Side-chain changes in a minibinder against a bacterial START domain protein

The target was a bacterial coenzyme Q-binding protein COQ10 START domain-containing protein.

Target sequence: MSQYEHTITVNSPPQQVFSFVSHVDNLPRYLPTVTNAMPQGSGRVRVQGETAGRPYDSDGYYRVATARRRIEWGSDGENRYHGWLEVKGDGDDTTAAVTVHLSFDPRPDIADKYDQQSGDRHRTIQEGLEHALQSIKHQCESKGDTIESRAT

Starting binder: SPYAYLFLSLSLFPIDDPEFYRDVAEEIAREFRRRGASNEEIRAFLDLFESIFGFMLDLDFEDLKREYQ

Backbone model:
């Protein structure tokens, strides 16, 4: 099992940060390949995107626990991929702590096959996680409605 | 790494289509070649891409990497 976790401070109230990250329609604003994201009911999400001229269309679970300011997502595939995001802070706070956790648990033979390159993989995934959190921070700290600007 | 954010984005909602990841890797490698990257640089990119998505999705790119030997 490989796990990655990072926490940043966002200079925005915890409730506002959580409202932004928990709304599936906002995924394109902070994930570079995503062009559209839609709830599908029953805790499912459909994510559409494009990279290198190749469109993609993906499906997974996306569960929101509003009282705990927690989101959980992942796939039902053999890699047993899942992640969670939590927003912590008191009701009076003007800042929030945002933590993201990713977990991958592939079959042992797959894990052994790629073990010699594990250092570069771990650094790259950790760096990507940090970039995603900085993108969320940027969106939440912007006072303008940047989603309308970027969508056009 | 300039690709870290892209790779994370593609890994959050994996696609059950090995050909998609191969096609993406091949197109990025061809763009590197058009921009003058060496075969060694392109192979390093392909190794990293394979390490991330092969670990997650049980893929390998040995035939693609041979094109840049």
């Amino acid at each position: 099992m490989s796990q990655y976790e990072h926490t940043i401070t966002v200079n925005s109230p915890p409730q506002q940060v959580f409202s932004f990250v928990s709304h599936v329609d906002n995924l394109p604003r902070y994930l570079p390949t995503v062009t559209n994201a839609m709830p599908q009911g029953s805790g499912r999400v459909r994510v559409q995107g494009e990279t290198a001229g190749r469109p993609y269309d993906s499906d997974g679970y996306y569960r929101v626990a509003t009282a705990r300011r927690r989101i959980e997502w992942g796939s039902d595939g053999e890699n047993r991929y899942h992640g969670w995001l939590e927003v912590k802070g008191d009701g009076d706070d003007t800042t929030a702590a945002v933590t993201v956790h990713l977990s991958f648990d592939p079959r042992p033979d797959i894990a052994d096959k790629y073990d010699q390159q594990s250092g570069d993989r771990h650094r790259t995934i950790q760096e990507g996680l940090e970039h995603a959190l900085q993108s969320i921070k940027h969106q939440c700290e912007s006072k303008g409605d940047t989603i309308e600007s970027r969508a056009t | 790494s300039p690709y870290a954010y892209l790779f994370l984005s593609l890994s959050l909602f994996p696609i059950d289509d090995p050909e998609f990841y191969r096609d993406v890797a091949e197109e990025i490698a061809r763009e590197f070649r058009r921009r003058g990257a060496s075969n060694e640089e392109i192979r390093a990119f392909l190794d990293l891409f394979e390490s991330i998505f092969g670990f997650m999705l049980d893929l390998d790119f040995e035939d693609l990497k041979r094109e840049y030997q």

All structures were computed rather than measured, and each effect on binding is a judgment drawn from a predicted interface.

1. The first mutant, S51I in the binder's third helix, left predicted affinity about level with the starting design, which remained the running best. Serine had touched target Q117 and hydrogen-bonded to R121. Isoleucine lay against both and reached Y114, so added nonpolar contact may have offset the lost bond.

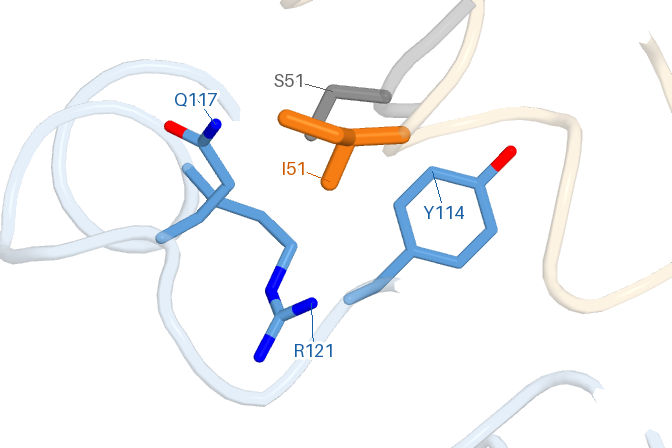
S51I beside target Y114, Q117 and R121, with the old side chain gray, the new one orange and target residues blue. Each close-up shows one of several predicted models, with close polar atoms joined by dashes; the text follows the consensus of the predictions, so the two can differ.

2. L12D, in the first helix, was predicted to diminish binding severely and was discarded. Leucine had nestled among target L31, W73 and L102, whereas the mutant could not be placed reliably. Burying a carboxylate among these hydrophobic side chains was probably too costly.

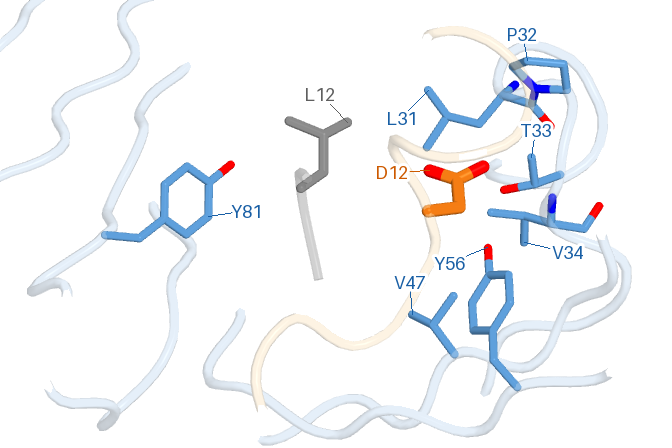
L12D laid onto the earlier design's pose, with target L31, P32, T33, V34, V47, Y56 and Y81.

3. With A4M and F13E together, predicted affinity fell, and neither was kept. The binder shifted pose, and methionine held none of alanine's contacts with target T124 and E127. Loop residue F13 had rested on target L27, V45 and V47, while glutamate instead hydrogen-bonded to the target's E78 backbone. Either change could have been responsible.

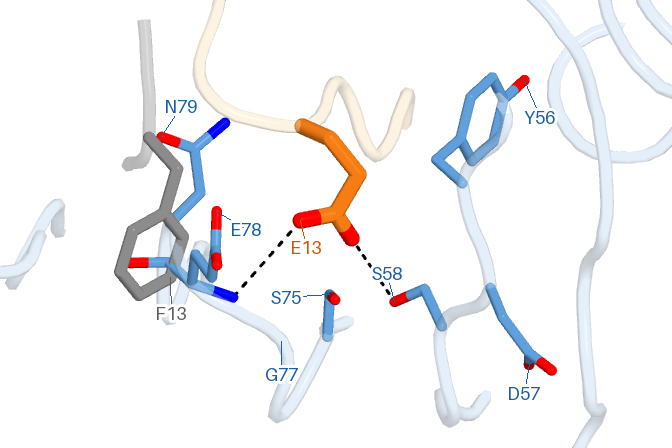
F13E with the old binder laid onto the new pose, near target Y56, D57, S58 and E78.

4. I15P was predicted to boost binding, and this mutant became the running best. Both side chains touched target Y56, and neighboring binder F13 now reached target Y62, although some backbone hydrogen bonds elsewhere disappeared. Proline restricts backbone rotation and may have steadied the loop after the first helix.

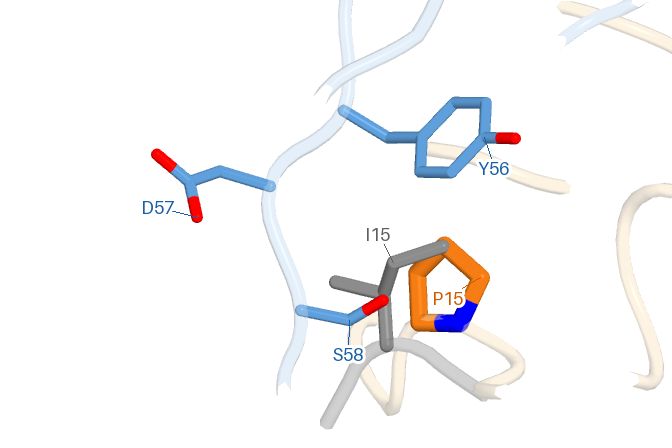
I15P with target Y56, D57 and S58.

5. Pairing L8R with E50Q lowered predicted affinity, so both were dropped. In the first helix, leucine had covered target G128, L129 and A132, but arginine only grazed P32 and T33. Position 50 stayed marginal, near target Y114. A long, charged side chain on a nonpolar patch seemed the likelier cause, though it was not tested alone.

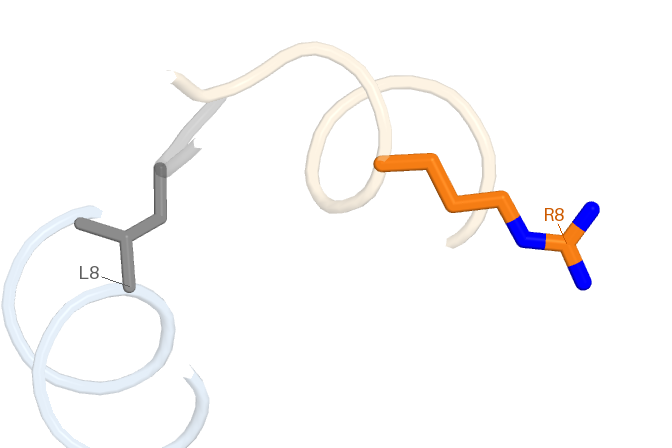
L8R with the old binder laid onto the new pose and no target residue close enough to be drawn.

6. The double mutant Y5S and I28S was predicted to diminish binding and was set aside. Tyrosine in the first helix had spanned target P32, H131 and A132, hydrogen-bonding to S135 and the Y30 backbone. Serine merely brushed target P32 and T33. Since position 28 scarcely met target A52 in either form, losing tyrosine probably mattered more.

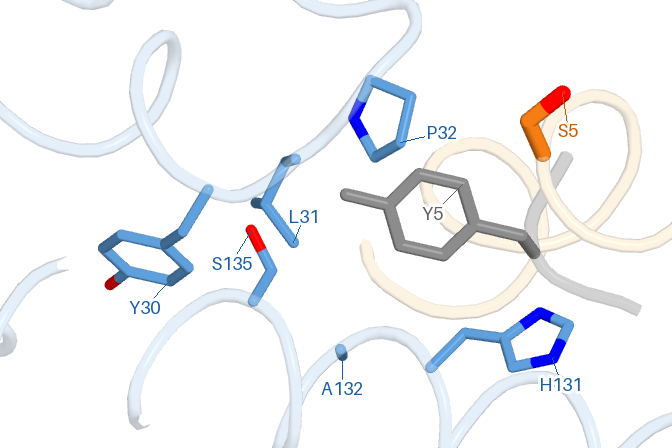
Y5S with target Y30, L31, P32, H131, A132 and S135.

7. Predicted affinity was essentially unchanged by F20W in the second helix, and the running best stood. Tryptophan kept phenylalanine's contacts with target T51, R54 and Y56 and added backbone hydrogen bonds to R54 and P55. Binder Y5 meanwhile lost target S135, which may have canceled the gain.

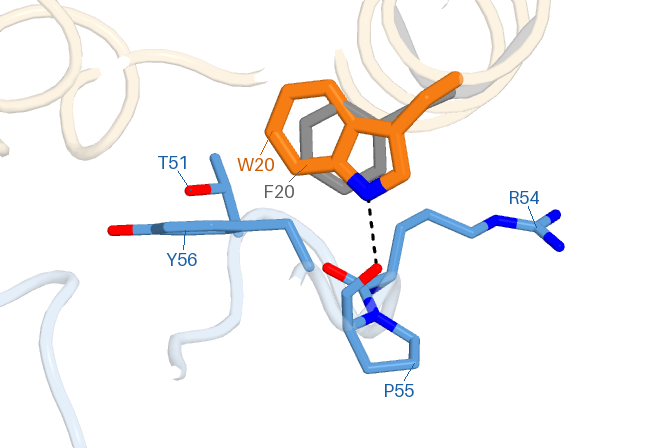
F20W with target T51, R54, P55 and Y56.

8. S9E, in the first helix, caused predicted affinity to fall and was not retained. Serine had sat against target P32 and T33, and glutamate added contact with L31 and hydrogen bonds to T33. These gains did not explain the outcome. Crowding a charge into this site may have strained the fit, as binder Y5 and F55 lost target S135 and R121, respectively.

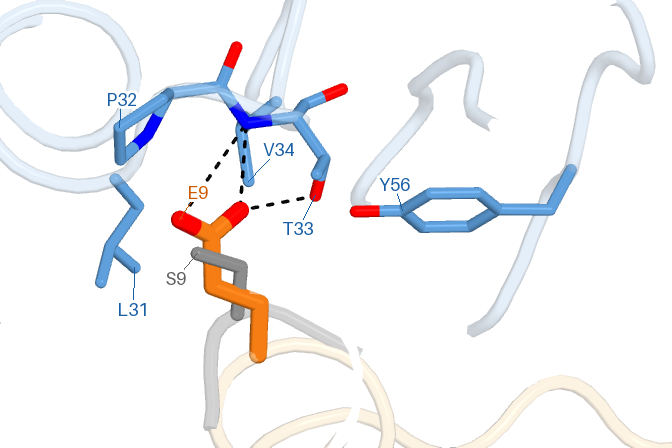
S9E with target L31, P32, T33, V34 and Y56.

9. The loop change P14I was predicted to diminish binding, so proline stayed. Isoleucine preserved the contact with target Y81 and added a hydrogen bond through its backbone, while binder S9 lost target T33. Proline's value may therefore have lain in shaping the loop.

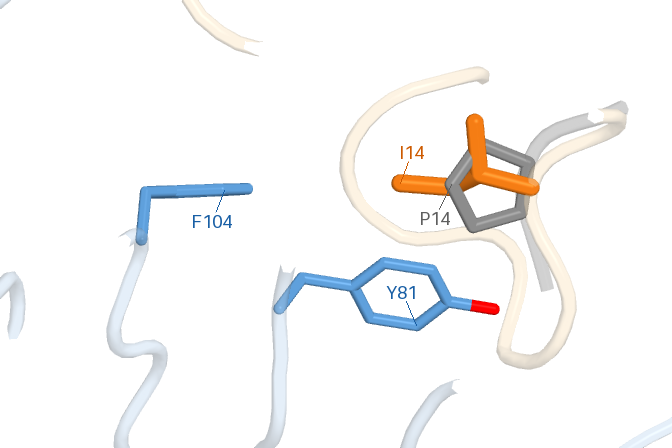
P14I with target Y81 and F104.

10. Predicted affinity fell sharply with L12K, which was rejected. Leucine had been lodged against target L27, L31 and W73, but the lysine mutant had no dependable pose. Together with the aspartate result, this suggested a pocket intolerant of either charge.

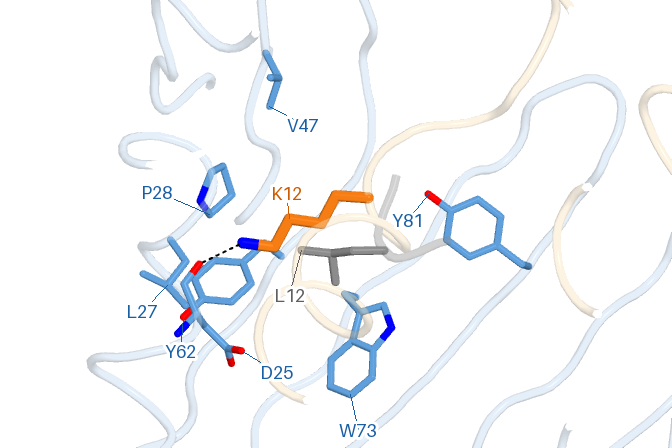
L12K with target residues including L27, V47, Y62, W73 and Y81.

11. I52L, in the third helix, made no appreciable difference to predicted affinity and was not adopted. Leucine met target R121 and T124, as isoleucine had, and also reached I125. This surface apparently accepted either hydrophobic shape.

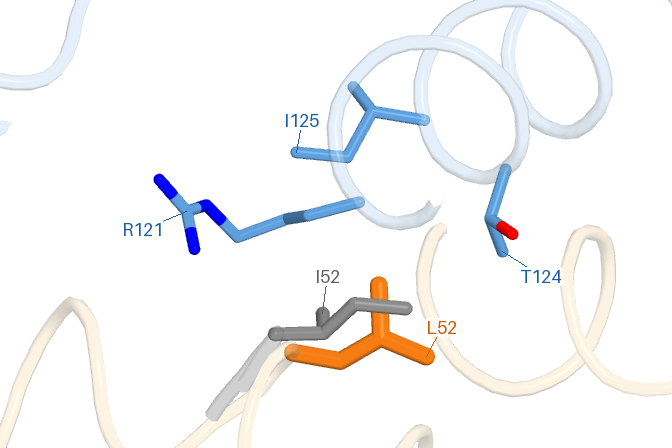
I52L with target R121, T124 and I125.

12. Predicted affinity rose when F7Y and L8V were combined, and both passed into the running best. Tyrosine settled against target T124, which phenylalanine had only skimmed. Valine kept target G128 and L129 and exchanged A132 for I125. Binder L10 and L12 also gained backbone hydrogen bonds to target T33 and W73, respectively. The first helix may have seated better, but neither change could be credited alone.

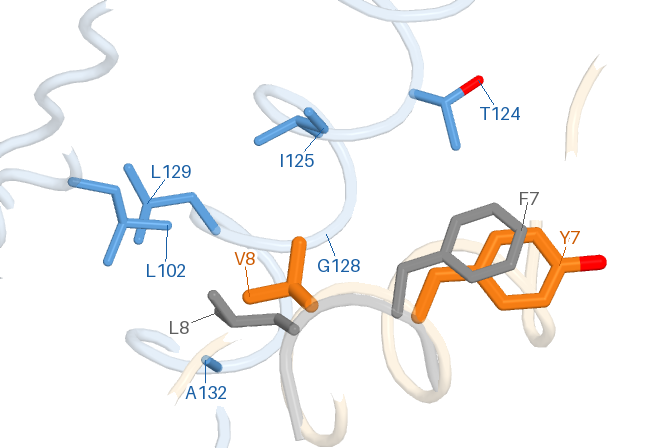
F7Y and L8V with target L102, T124, I125, G128, L129 and A132.

13. F13I was predicted to diminish binding, and phenylalanine was retained. Isoleucine kept target V45, V47 and the backbone hydrogen bond to S58, but traded Y62 and W73 for contacts along S58 to G60. Hydrophobicity alone seemed insufficient, with the larger ring needed to reach the target's aromatic residues.

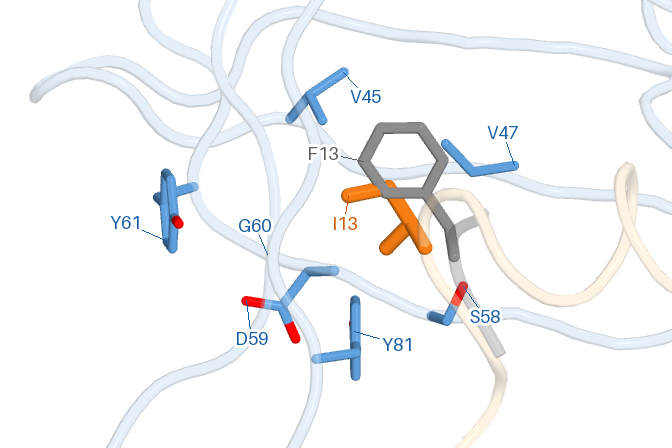
F13I with target residues including V45, V47, S58, D59 and G60.

14. With P14E and V24I, predicted affinity fell steeply, and both were abandoned. Glutamate made only glancing contact with target S58 and Y81, where proline had rested on Y81. In the second helix, isoleucine kept valine's contacts with target T51 and R54. Binder S1, A4 and Y5 also lost contacts. The earlier result with P14I pointed toward proline's removal, although V24I could have contributed.

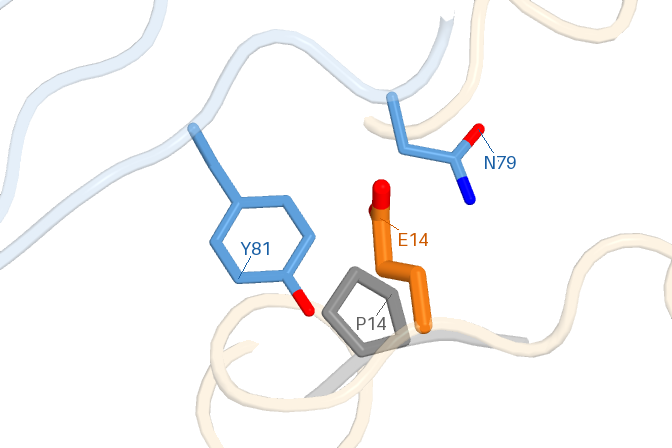
P14E with target N79 and Y81.

15. L12M was predicted to boost binding and was carried forward as the running best. Methionine met the same target residues as leucine, L31, W73 and L102, and kept the backbone hydrogen bond to W73. The contacts thus left the gain unexplained, though a flexible, uncharged side chain may have fitted the pocket more closely.

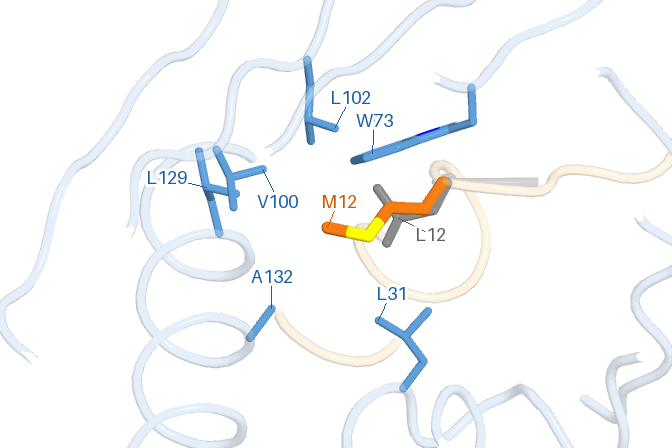
L12M with target L31, W73, V100, L102, L129 and A132.

16. Y5P lowered predicted affinity and was discarded. Proline kept only target P32, giving up H131, A132 and the hydrogen bonds to Y30 and S135. As with serine, a short side chain apparently could not bridge the site, and proline may also have disturbed the first helix.

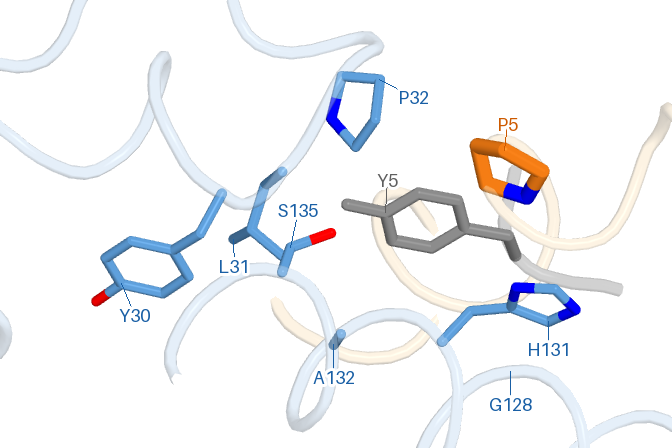
Y5P with target Y30, L31, P32, G128, H131, A132 and S135.

17. M56Q, in the loop after the third helix, was predicted to diminish binding and was not kept. Methionine had leaned on target N79, while glutamine found no lasting partner. Binder M12 also lost target L102 and its hydrogen bond to W73, suggesting that the polar replacement unsettled the pocket.

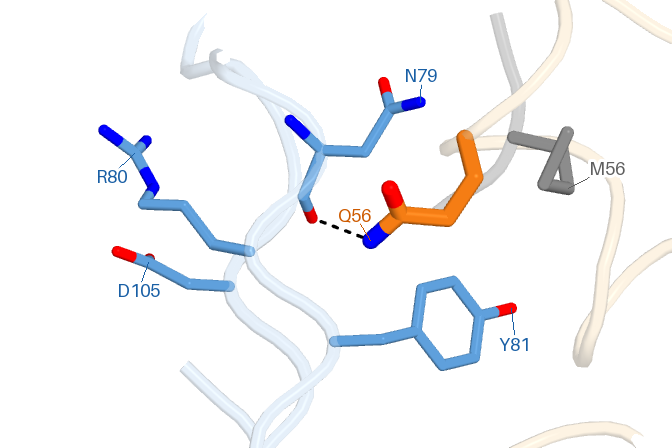
M56Q with target N79, R80, Y81 and D105.

The best design overall was mutant 15, carrying F7Y, L8V, L12M and I15P. Its predicted affinity was far above that of the starting design.

Final binder: SPYAYLYVSLSMFPPDDPEFYRDVAEEIAREFRRRGASNEEIRAFLDLFESIFGFMLDLDFEDLKREYQ

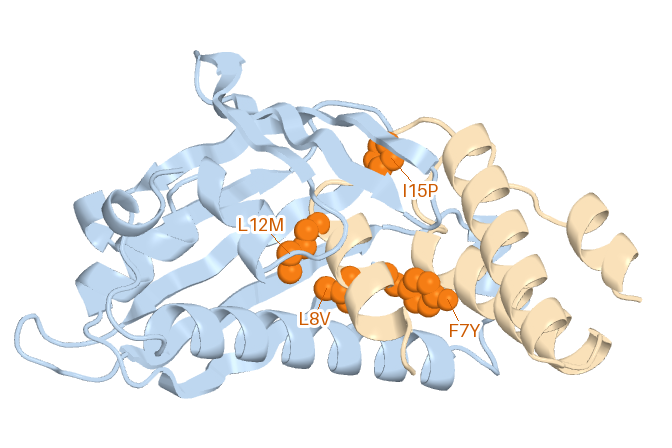
The whole final complex, with the target pale blue, the binder pale orange and side chains differing from the start shown as orange spheres.

For this target, the predictions favored an interface carried by the binder's first helix and the following loop. Position 12 needed a hydrophobic side chain against target L31, W73 and L102, with methionine preferred to leucine. Position 13 favored phenylalanine among target V45, V47, Y62 and W73, and position 5 favored tyrosine reaching from target Y30 to S135. Prolines suited binder positions 14 and 15, as did serine at 9 and methionine at 56. Tyrosine at 7 and valine at 8 were favored as a pair against the target helix bearing T124 and L129. Binder positions 20, 51 and 52 tolerated the hydrophobic replacements tried, without predicted gain.

The predictions argued most strongly against charge at binder position 12. They also disfavored glutamate at 9, glutamine at 56, smaller side chains at 5 or 13, and removal of P14. Evidence against charge at 8, 13 and 14 came only from double mutants. Extra hydrogen bonds did not by themselves ensure a rise in predicted affinity.